Designing a minibinder against an Oscillatoriales N-acetyltransferase domain

The surface covered by the binder was formed by a few helices, their neighbouring loops and part of a strand, and it mixed aromatic and aliphatic side chains with charged ones. It belonged to an N-acetyltransferase domain-containing protein from Oscillatoriales. All structures and effects on binding described here were computed, and none was measured.

Target sequence: MLAIRREAVDIVCPLIRGDYLFNPIEVTIKSPKSYRKAVYRIAQFFRREFDYDFAQYGYEGEENDPDCVAFLWIHPEAGARGKEFQVPCIGACCFRLRQSGYALQWIWIHPYFRRQGLLSEAWTKFRDRFGEFDVDRPLSDAMKAFLNKQSVGARHD

Starting binder sequence: MKVDKEVLLEVLRYAYSEKDPNEEQVKETKKALKELAKQTGIELDYDVDELTKSQLFVAAMTLGEIVLEALSEEELEYYRERVK

A model of the two together, with the target as the first chain:
Amino acid sequence: MLAIRREAVDIVCPLIRGDYLFNPIEVTIKSPKSYRKAVYRIAQFFRREFDYDFAQYGYEGEENDPDCVAFLWIHPEAGARGKEFQVPCIGACCFRLRQSGYALQWIWIHPYFRRQGLLSEAWTKFRDRFGEFDVDRPLSDAMKAFLNKQSVGARHD
Amino acid sequence: MKVDKEVLLEVLRYAYSEKDPNEEQVKETKKALKELAKQTGIELDYDVDELTKSQLFVAAMTLGEIVLEALSEEELEYYRERVK
């Protein structure tokens, strides 16, 4: 498997600048617009890969969505770079508040970073943040496999 | 590595785009993807002509970024200015 240089990934993937203390970064309507825009760009990647009509995330104006709590993954090797450096965002997901509580609405991770445990590492944080949460259907084959490995109670079949 | 700049740009712009491609864009990107694979000697494990537009999006992103990894920083800057 080829290693992806950070410099090459930033041509397609959105860039952010910040302190990079957390990965993934929680993104809400209070977060910087650049972070919310990065989530939106990745929602477009999700839409394109799974052939949906529109992005499942808005970042400005009337399209801001106060019921959505997103998470934004930066490149795992972006590390302790200073604020003066931009880093590529290689994945995102959105939790949406529903009648029954939060549900994971969508997730997209750049193909080169899949199967590296990013979601597994974040799953405990998600359970701490939201408690038991549903995962929206339909489930991709990858999500089905992930949920089976986790033995999580959010599964519907 | 001998990569035609216009071929790589076509592939990267397809991967970067926020809008759904029309049929002409899909056709042109498939041609560019095949040419890029030929120019680089990278073997594809799929038939480009059979890809859906969604599969082409993933293919363009993946092959485009593999090629970018082989480029110098000076060469990468050319594409940074023209894709975004």
């Amino acid at each position: 498997m080829l290693a992806i240089r950070r410099e090459a990934v930033d041509i397609v993937c959105p860039l952010i600048r910040g302190d990079y203390l957390f990965n993934p970064i929680e993104v809400t309507i209070k977060s910087p617009k650049s972070y919310r825009k990065a989530v939106y760009r990745i929602a477009q990647f999700f839409r394109r890969e799974f052939d949906y009509d529109f992005a499942q995330y808005g970042y400005e104006g009337e399209e801001n969505d106060p019921d959505c709590v997103a998470f934004l993954w930066i490149h795992p090797e972006a590390g302790a770079r200073g604020k003066e450096f931009q880093v590529p965002c290689i994945g995102a997901c959105c939790f949406r508040l529903r009648q029954s509580g939060y549900a994971l609405q969508w997730i997209w991770i750049h193909p080169y970073f899949r199967r590296q445990g990013l979601l597994s590492e974040a799953w405990t944080k998600f359970r701490d943040r939201f408690g038991e949460f549903d995962v929206d259907r339909p489930l991709s084959d990858a999500m089905k496999a992930f949920l089976n490995k986790q033995s999580v109670g959010a599964r519907h079949d | 590595m001998k990569v035609d700049k216009e071929v790589l740009l076509e592939v990267l712009r397809y991967a970067y785009s926020e809008k759904d491609p029309n049929e002409e864009q899909v056709k042109e990107t498939k041609k560019a993807l095949k040419e890029l694979a030929k120019q680089t000697g990278i073997e594809l494990d799929y038939d480009v002509d059979e890809l859906t537009k969604s599969q082409l999006f993933v293919a363009a992103m993946t092959l485009g970024e593999i090629v970018l990894e082989a480029l110098s920083e000076e060469e990468l800057e050319y594409y940074r200015e023209r894709v975004k």

The binder, 84 residues long, met the target mainly through its third helix, which lay against target F45, R48, E49, W108 and H110 to Y112. Its first helix and the following loop reached target V12, R41, R47 and R48, while its fourth helix lay beside target E7 and I11. Every step edited the current lead, initially the starting design, and was compared with it.

The first step was K5→P/E10→I, at two positions in the binder's first helix that had no steady contact with the target. The variant was a far poorer predicted binder and was set aside. It had no reliable bound arrangement. Proline lacks a backbone amide hydrogen and may have disturbed the helix, but the two edits were not separated here.

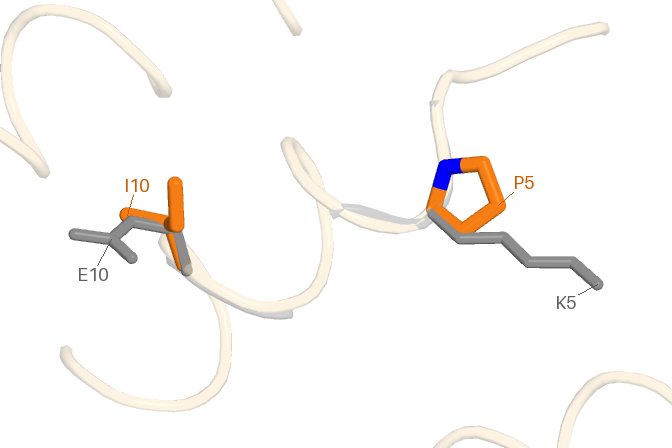
K5→P/E10→I overlaid on the lead's pose, with old side chains gray, new ones orange and no target residue (blue in other close-ups) near enough to draw. Dashes in these pictures mark polar contacts in a single prediction; the text goes by what most predictions agree on, which may be fewer bonds.

Step two, T62→E, replaced a third-helix threonine that made a backbone hydrogen bond to target Y112. Predicted binding fell sharply, and the starting design remained the current lead. The variant could not be placed on the target with confidence, perhaps because glutamate was too long for this spot.

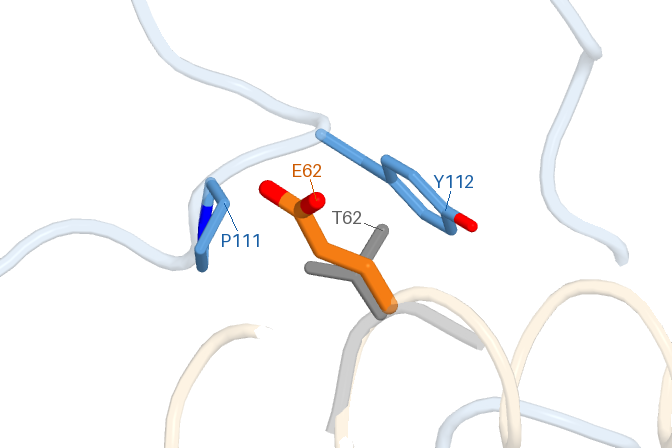
T62→E overlaid on the lead's pose, beside target P111 and Y112.

In step three, E69→K reversed a charge near the end of the third helix. The glutamate had rested on target I4, hydrogen-bonded to its backbone and made a backbone hydrogen bond to R5. This gave a better predicted binder, which became the current lead. K69 lay against target E7, binder E65 gained contact with target V9, and binder L76 shifted from target E7 to A8. A positive side chain plausibly suited the neighbourhood of the acidic E7, although no salt bridge appeared.

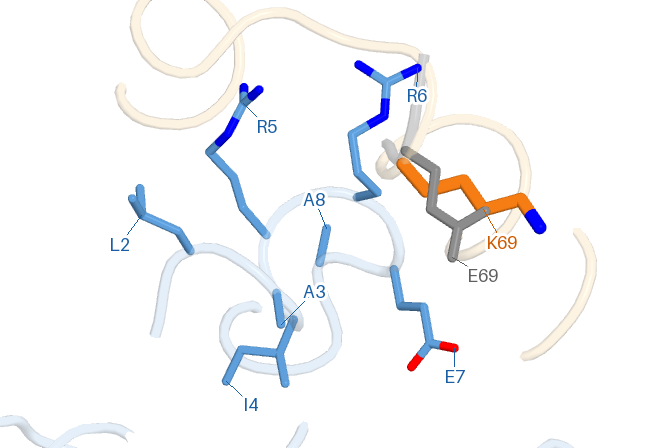
E69→K beside target residues L2 to A8.

Step four combined E18→D/L63→M. Binder E18, in the loop after the first helix, formed a salt bridge with target R41, touched Q44 and made a backbone hydrogen bond to R47, whereas L63 in the third helix had no lasting target contact. The pair made a much poorer predicted binder and was dropped. No dependable complex emerged. The shorter aspartate may have fallen short of R41, though the methionine could also have been responsible.

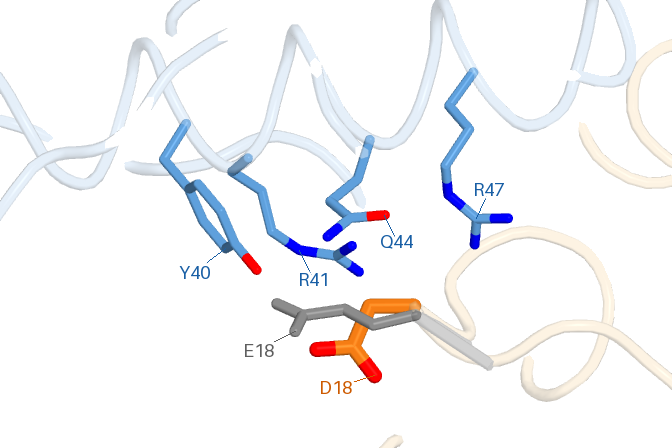
E18→D overlaid on the lead's pose, with target Y40, R41, Q44 and R47.

S54→G, in step five, removed a third-helix side chain that hydrogen-bonded to the backbone of target R48 and leaned on E49. The result was far poorer in predicted binding than the current lead, which stayed in place. Its position on the target was uncertain. Glycine gives up the hydroxyl and makes a helix more flexible, and this version of the binder apparently could not absorb the change.

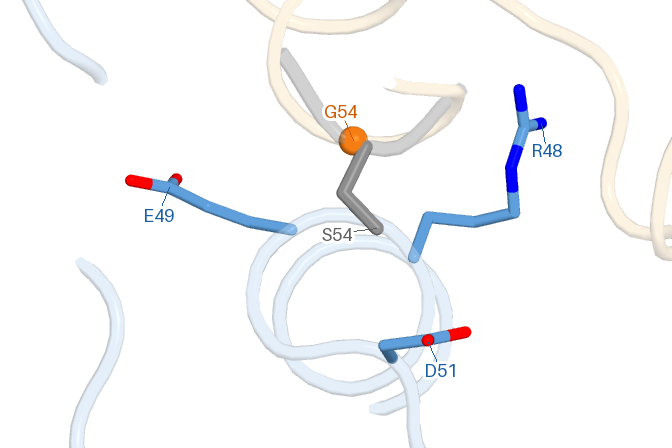
S54→G overlaid on the lead's pose, near target R48, E49 and D51.

Step six made two conservative edits, Y14→F/K53→R. In the binder's first helix, Y14 had a backbone hydrogen bond to target R48, and in the third, K53 had a salt bridge to target D51. Together the edits yielded a much poorer predicted binder, and neither was kept. There was no trustworthy pose, and the old contacts offered little explanation, since both could in principle have survived.

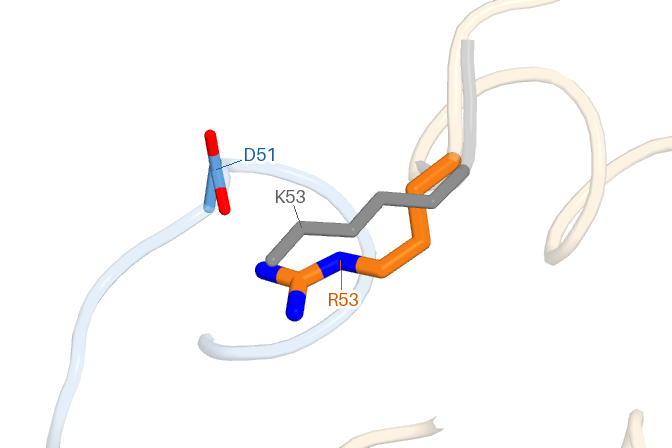
K53→R overlaid on the lead's pose, next to target D51.

Step seven tried S54→G/E65→F. Binder S54 held its contacts with target R48 and E49, while E65, further along the third helix, touched target E7, V9, H110 and Y112 and hydrogen-bonded to the backbone of V9. Again predicted binding dropped steeply, and the variant was discarded. It lacked a convincing pose, but S54→G alone had done the same, so little could be learned about the phenylalanine.

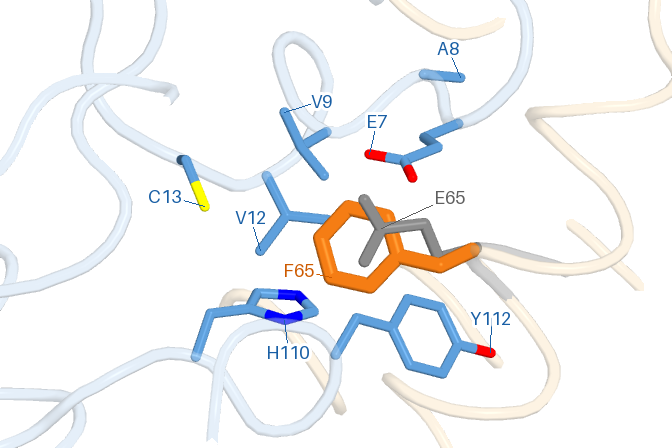
E65→F overlaid on the lead's pose, among target residues including V9, V12, H110 and Y112.

In step eight, L44→I/E65→F paired the same replacement of E65 with an edit to a binder loop residue that had no regular target contact. This too was a far poorer predicted binder, leaving the current lead unchanged. No clear binding mode was found. Either the loss of the glutamate's hydrogen bond or an effect of the branched isoleucine on the binder's fold might have been the cause.

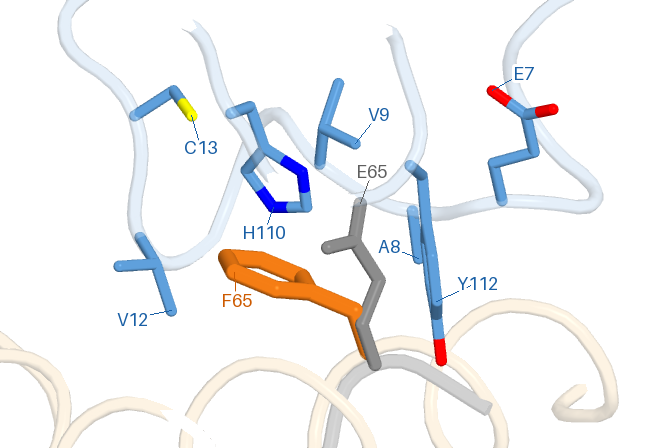
E65→F from the L44→I/E65→F variant, overlaid on the lead's pose near target V9, V12, H110 and Y112.

Step nine was M61→F/V83→M. Binder M61 reached from the third helix to target F45, W108, H110 and P111, and V83 in the fourth helix rested on target I11. The variant proved much poorer as a predicted binder and went no further. It did not settle reliably on the target. A rigid ring may have fitted the largely aromatic cluster less well than flexible methionine, although the edit at position 83 was not ruled out.

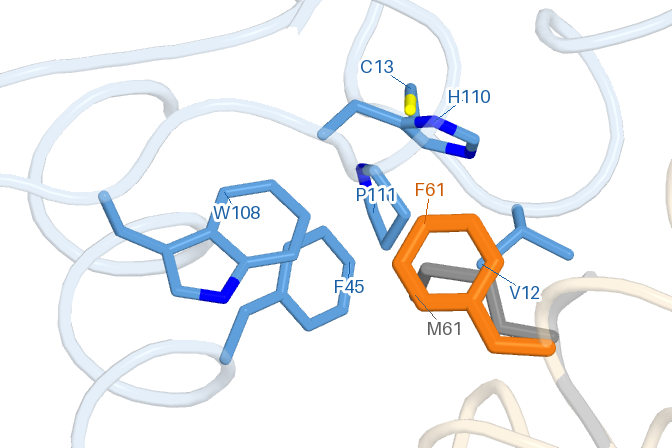
M61→F overlaid on the lead's pose, with target residues including F45, W108, H110 and P111.

Step ten introduced S54→G/T62→D. The serine still bonded to the backbone of target R48 and touched E49, while the threonine by now only grazed target P111. This combination was a better predicted binder and took over as the current lead. G54 made little contact, but D62 sat against P111. Binder F57 gained target W108 and binder M61 gained target V12, while binder E18 lost target Q44. Since S54→G alone had fared badly on the same lead, the aspartate evidently made the difference, though it was not tested without the glycine. Being shorter than the glutamate of step two, it may have let the helix sit closer.

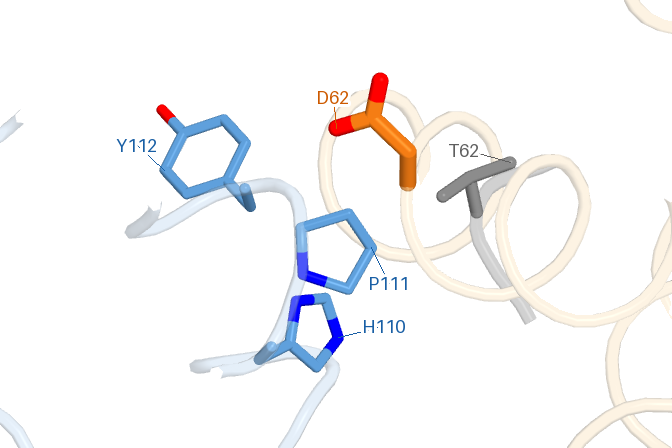
T62→D beside target H110, P111 and Y112.

Step eleven tested E10→I alone, at a first-helix position with no steady target contact. It was a poorer predicted binder and was not retained. The isoleucine made no steady contact either, so the interface did not explain the decline.

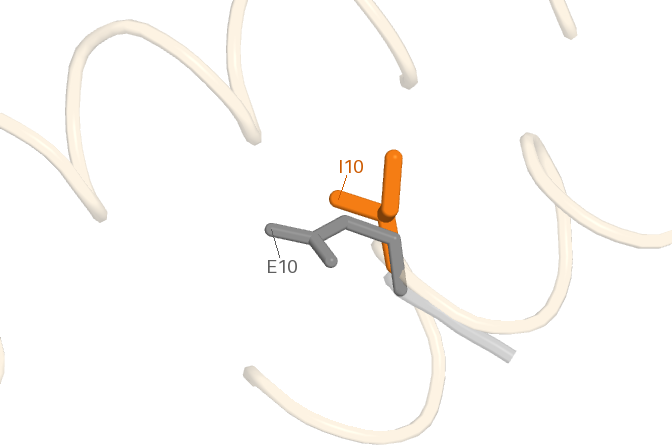
E10→I, with no target residue close enough to be drawn.

In step twelve, V83→I slightly enlarged the fourth-helix side chain resting on target I11. Predicted binding was poorer, and the current lead stood. I83 still touched I11, but elsewhere binder Y16 and E18 lost backbone hydrogen bonds to target R41 and R47, respectively, and E18 no longer lay against R41. The extra bulk may have shifted the binder enough to loosen that loop.

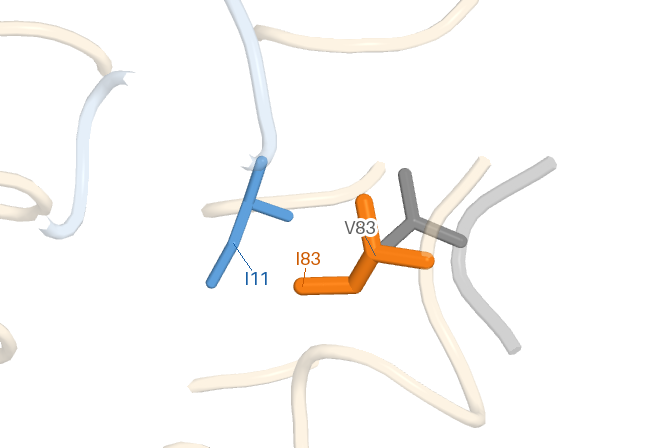
V83→I next to target I11.

Step thirteen brought together K5→P/E65→F. Binder K5 had no consistent target contact, while E65 now touched target A8, H110 and Y112 and bonded to the backbone of V9. The outcome was a far poorer predicted binder, which was rejected. As with the earlier variant carrying P5, no credible pose resulted, casting suspicion on the proline without isolating it.

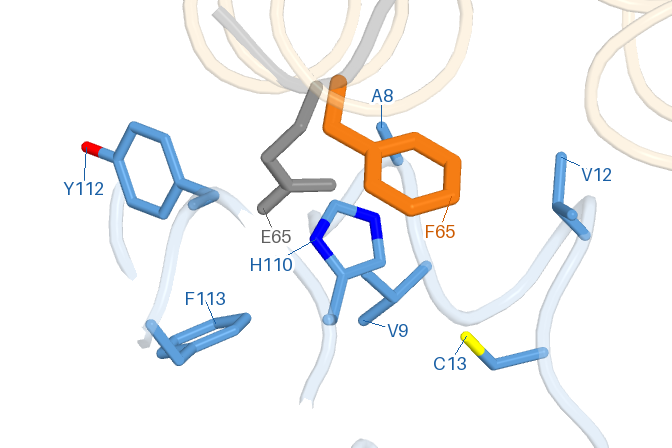
E65→F overlaid on the lead's pose, near target residues including A8, V12, H110, Y112 and F113.

Step fourteen, S17→Q/L76→D, changed a binder loop serine with a backbone hydrogen bond to target R48 and a fourth-helix leucine that just brushed target I11. Compared with the current lead, this was a much poorer predicted binder, and it was abandoned. Its placement was unreliable. Aspartate may have been repelled by the nearby target E7 and D10, or glutamine may have crowded the loop.

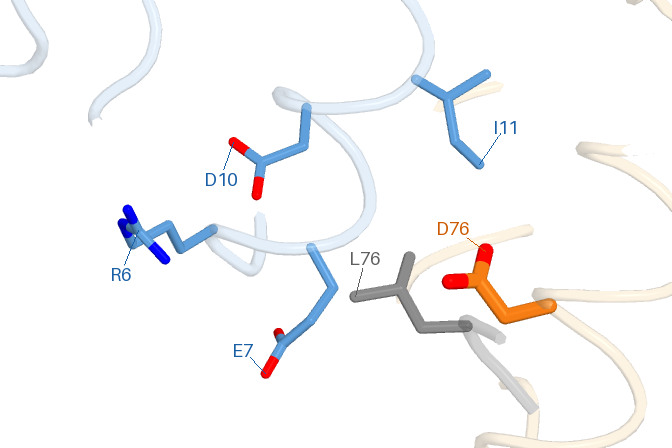
L76→D with target R6, E7, D10 and I11.

Step fifteen combined E65→F/V83→I, replacing the glutamate that met target A8, V9, H110 and Y112 and the valine on target I11. The variant was a better predicted binder and became the current lead. F65 nestled among target A8, V9, V12, H110, Y112 and F113, while I83 only skimmed I11 and V12. The binder's loop region also rearranged: Y16 gained a hydrogen bond to target H110, S17 moved its backbone bond from target R48 to R41, and P21 met R48, while E18 lost its salt bridge to R41 and its backbone bond to R47.

Because V83→I alone had been unfavorable on the same lead, the phenylalanine was the likely source of the gain, presumably by filling a mostly nonpolar hollow. Its three earlier pairings had all fared badly, however, so its predicted benefit depended on the rest of the sequence.

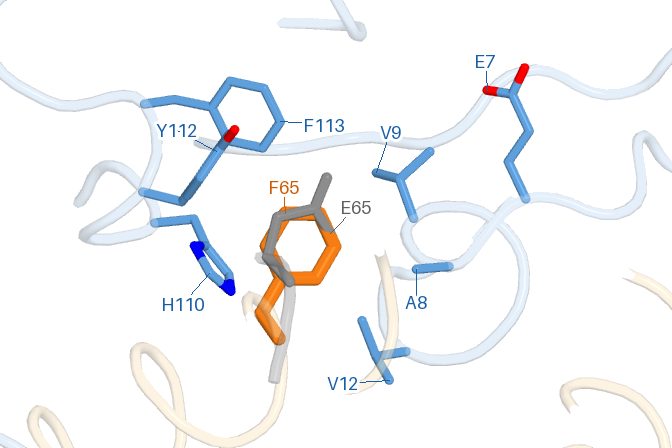
E65→F among target E7, A8, V9, V12, H110, Y112 and F113.

In step sixteen, D62→W/Y79→M replaced the third-helix aspartate against target P111 and a fourth-helix tyrosine that scarcely reached target I11. A far poorer predicted binder resulted, and the edits were not carried forward. No well-defined complex formed. Tryptophan, like glutamate before it, may have been too large for position 62, though the methionine's part was unknown.

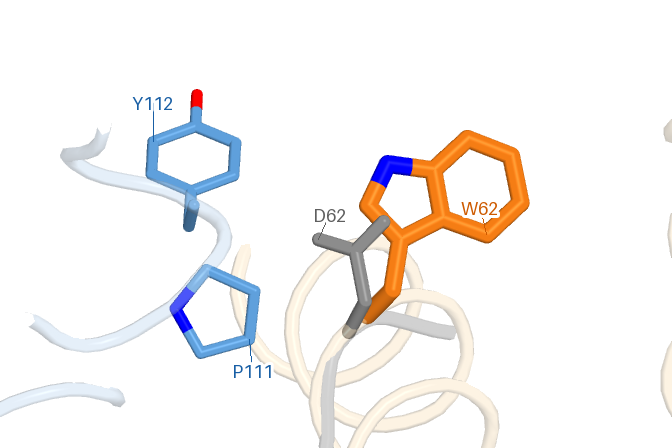
D62→W overlaid on the lead's pose, beside target P111 and Y112.

Step seventeen, F57→V, shrank the third-helix residue that lay across target F45, R48 and E49. This single edit made a much poorer predicted binder, so the phenylalanine stayed. The variant had no assured position on the target. Valine probably could not span the ring of F45 and the aliphatic stems of the two charged residues, and it also favors helices less.

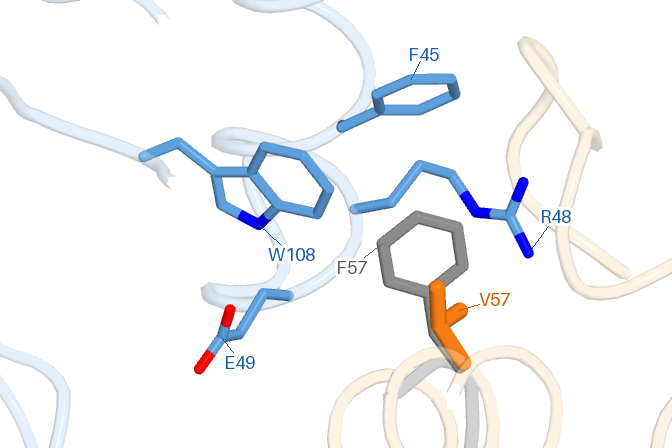
F57→V overlaid on the lead's pose, with target F45, R48, E49 and W108.

The best design overall was that of step fifteen, carrying S54→G/T62→D/E65→F/E69→K/V83→I. It was a far better predicted binder than the starting design, with a confidently modelled interface.

Final binder sequence: MKVDKEVLLEVLRYAYSEKDPNEEQVKETKKALKELAKQTGIELDYDVDELTKGQLFVAAMDLGFIVLKALSEEELEYYRERIK

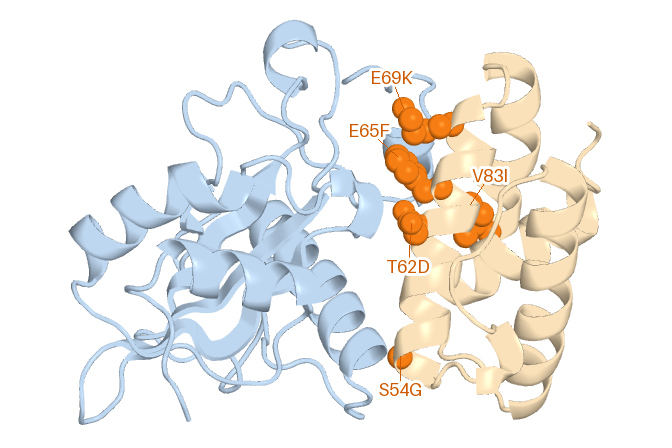
The final complex, with the target pale blue, the binder pale orange and the side chains that differ from the start as orange spheres.

Against this target, the predictions favored a helix presenting three large nonpolar side chains: F57 over target F45, R48 and E49, M61 against target F45, W108, H110 and P111, and F65 in the hollow between target V9, V12, Y112 and F113. They also favored a short residue at binder position 62 beside target P111, and lysine over glutamate at 69, which ended up against target A8 and Y112. At the edges, the preferred design kept the backbone bonds of binder Y14, Y16 and S17 to target R48 and R41, salt bridges from binder D20 and E77 to target R47 and R6, and binder L76 on target I11.

The predictions disfavored valine at binder position 57, long or bulky residues at 62 and isoleucine at 10. With less certainty, because these came only in pairs, they also argued against proline at 5, phenylalanine at 61 and aspartate at 18 or 76. G54 and I83 were each unfavorable alone and were accepted only alongside another edit, so the predictions gave no reason to adopt either by itself.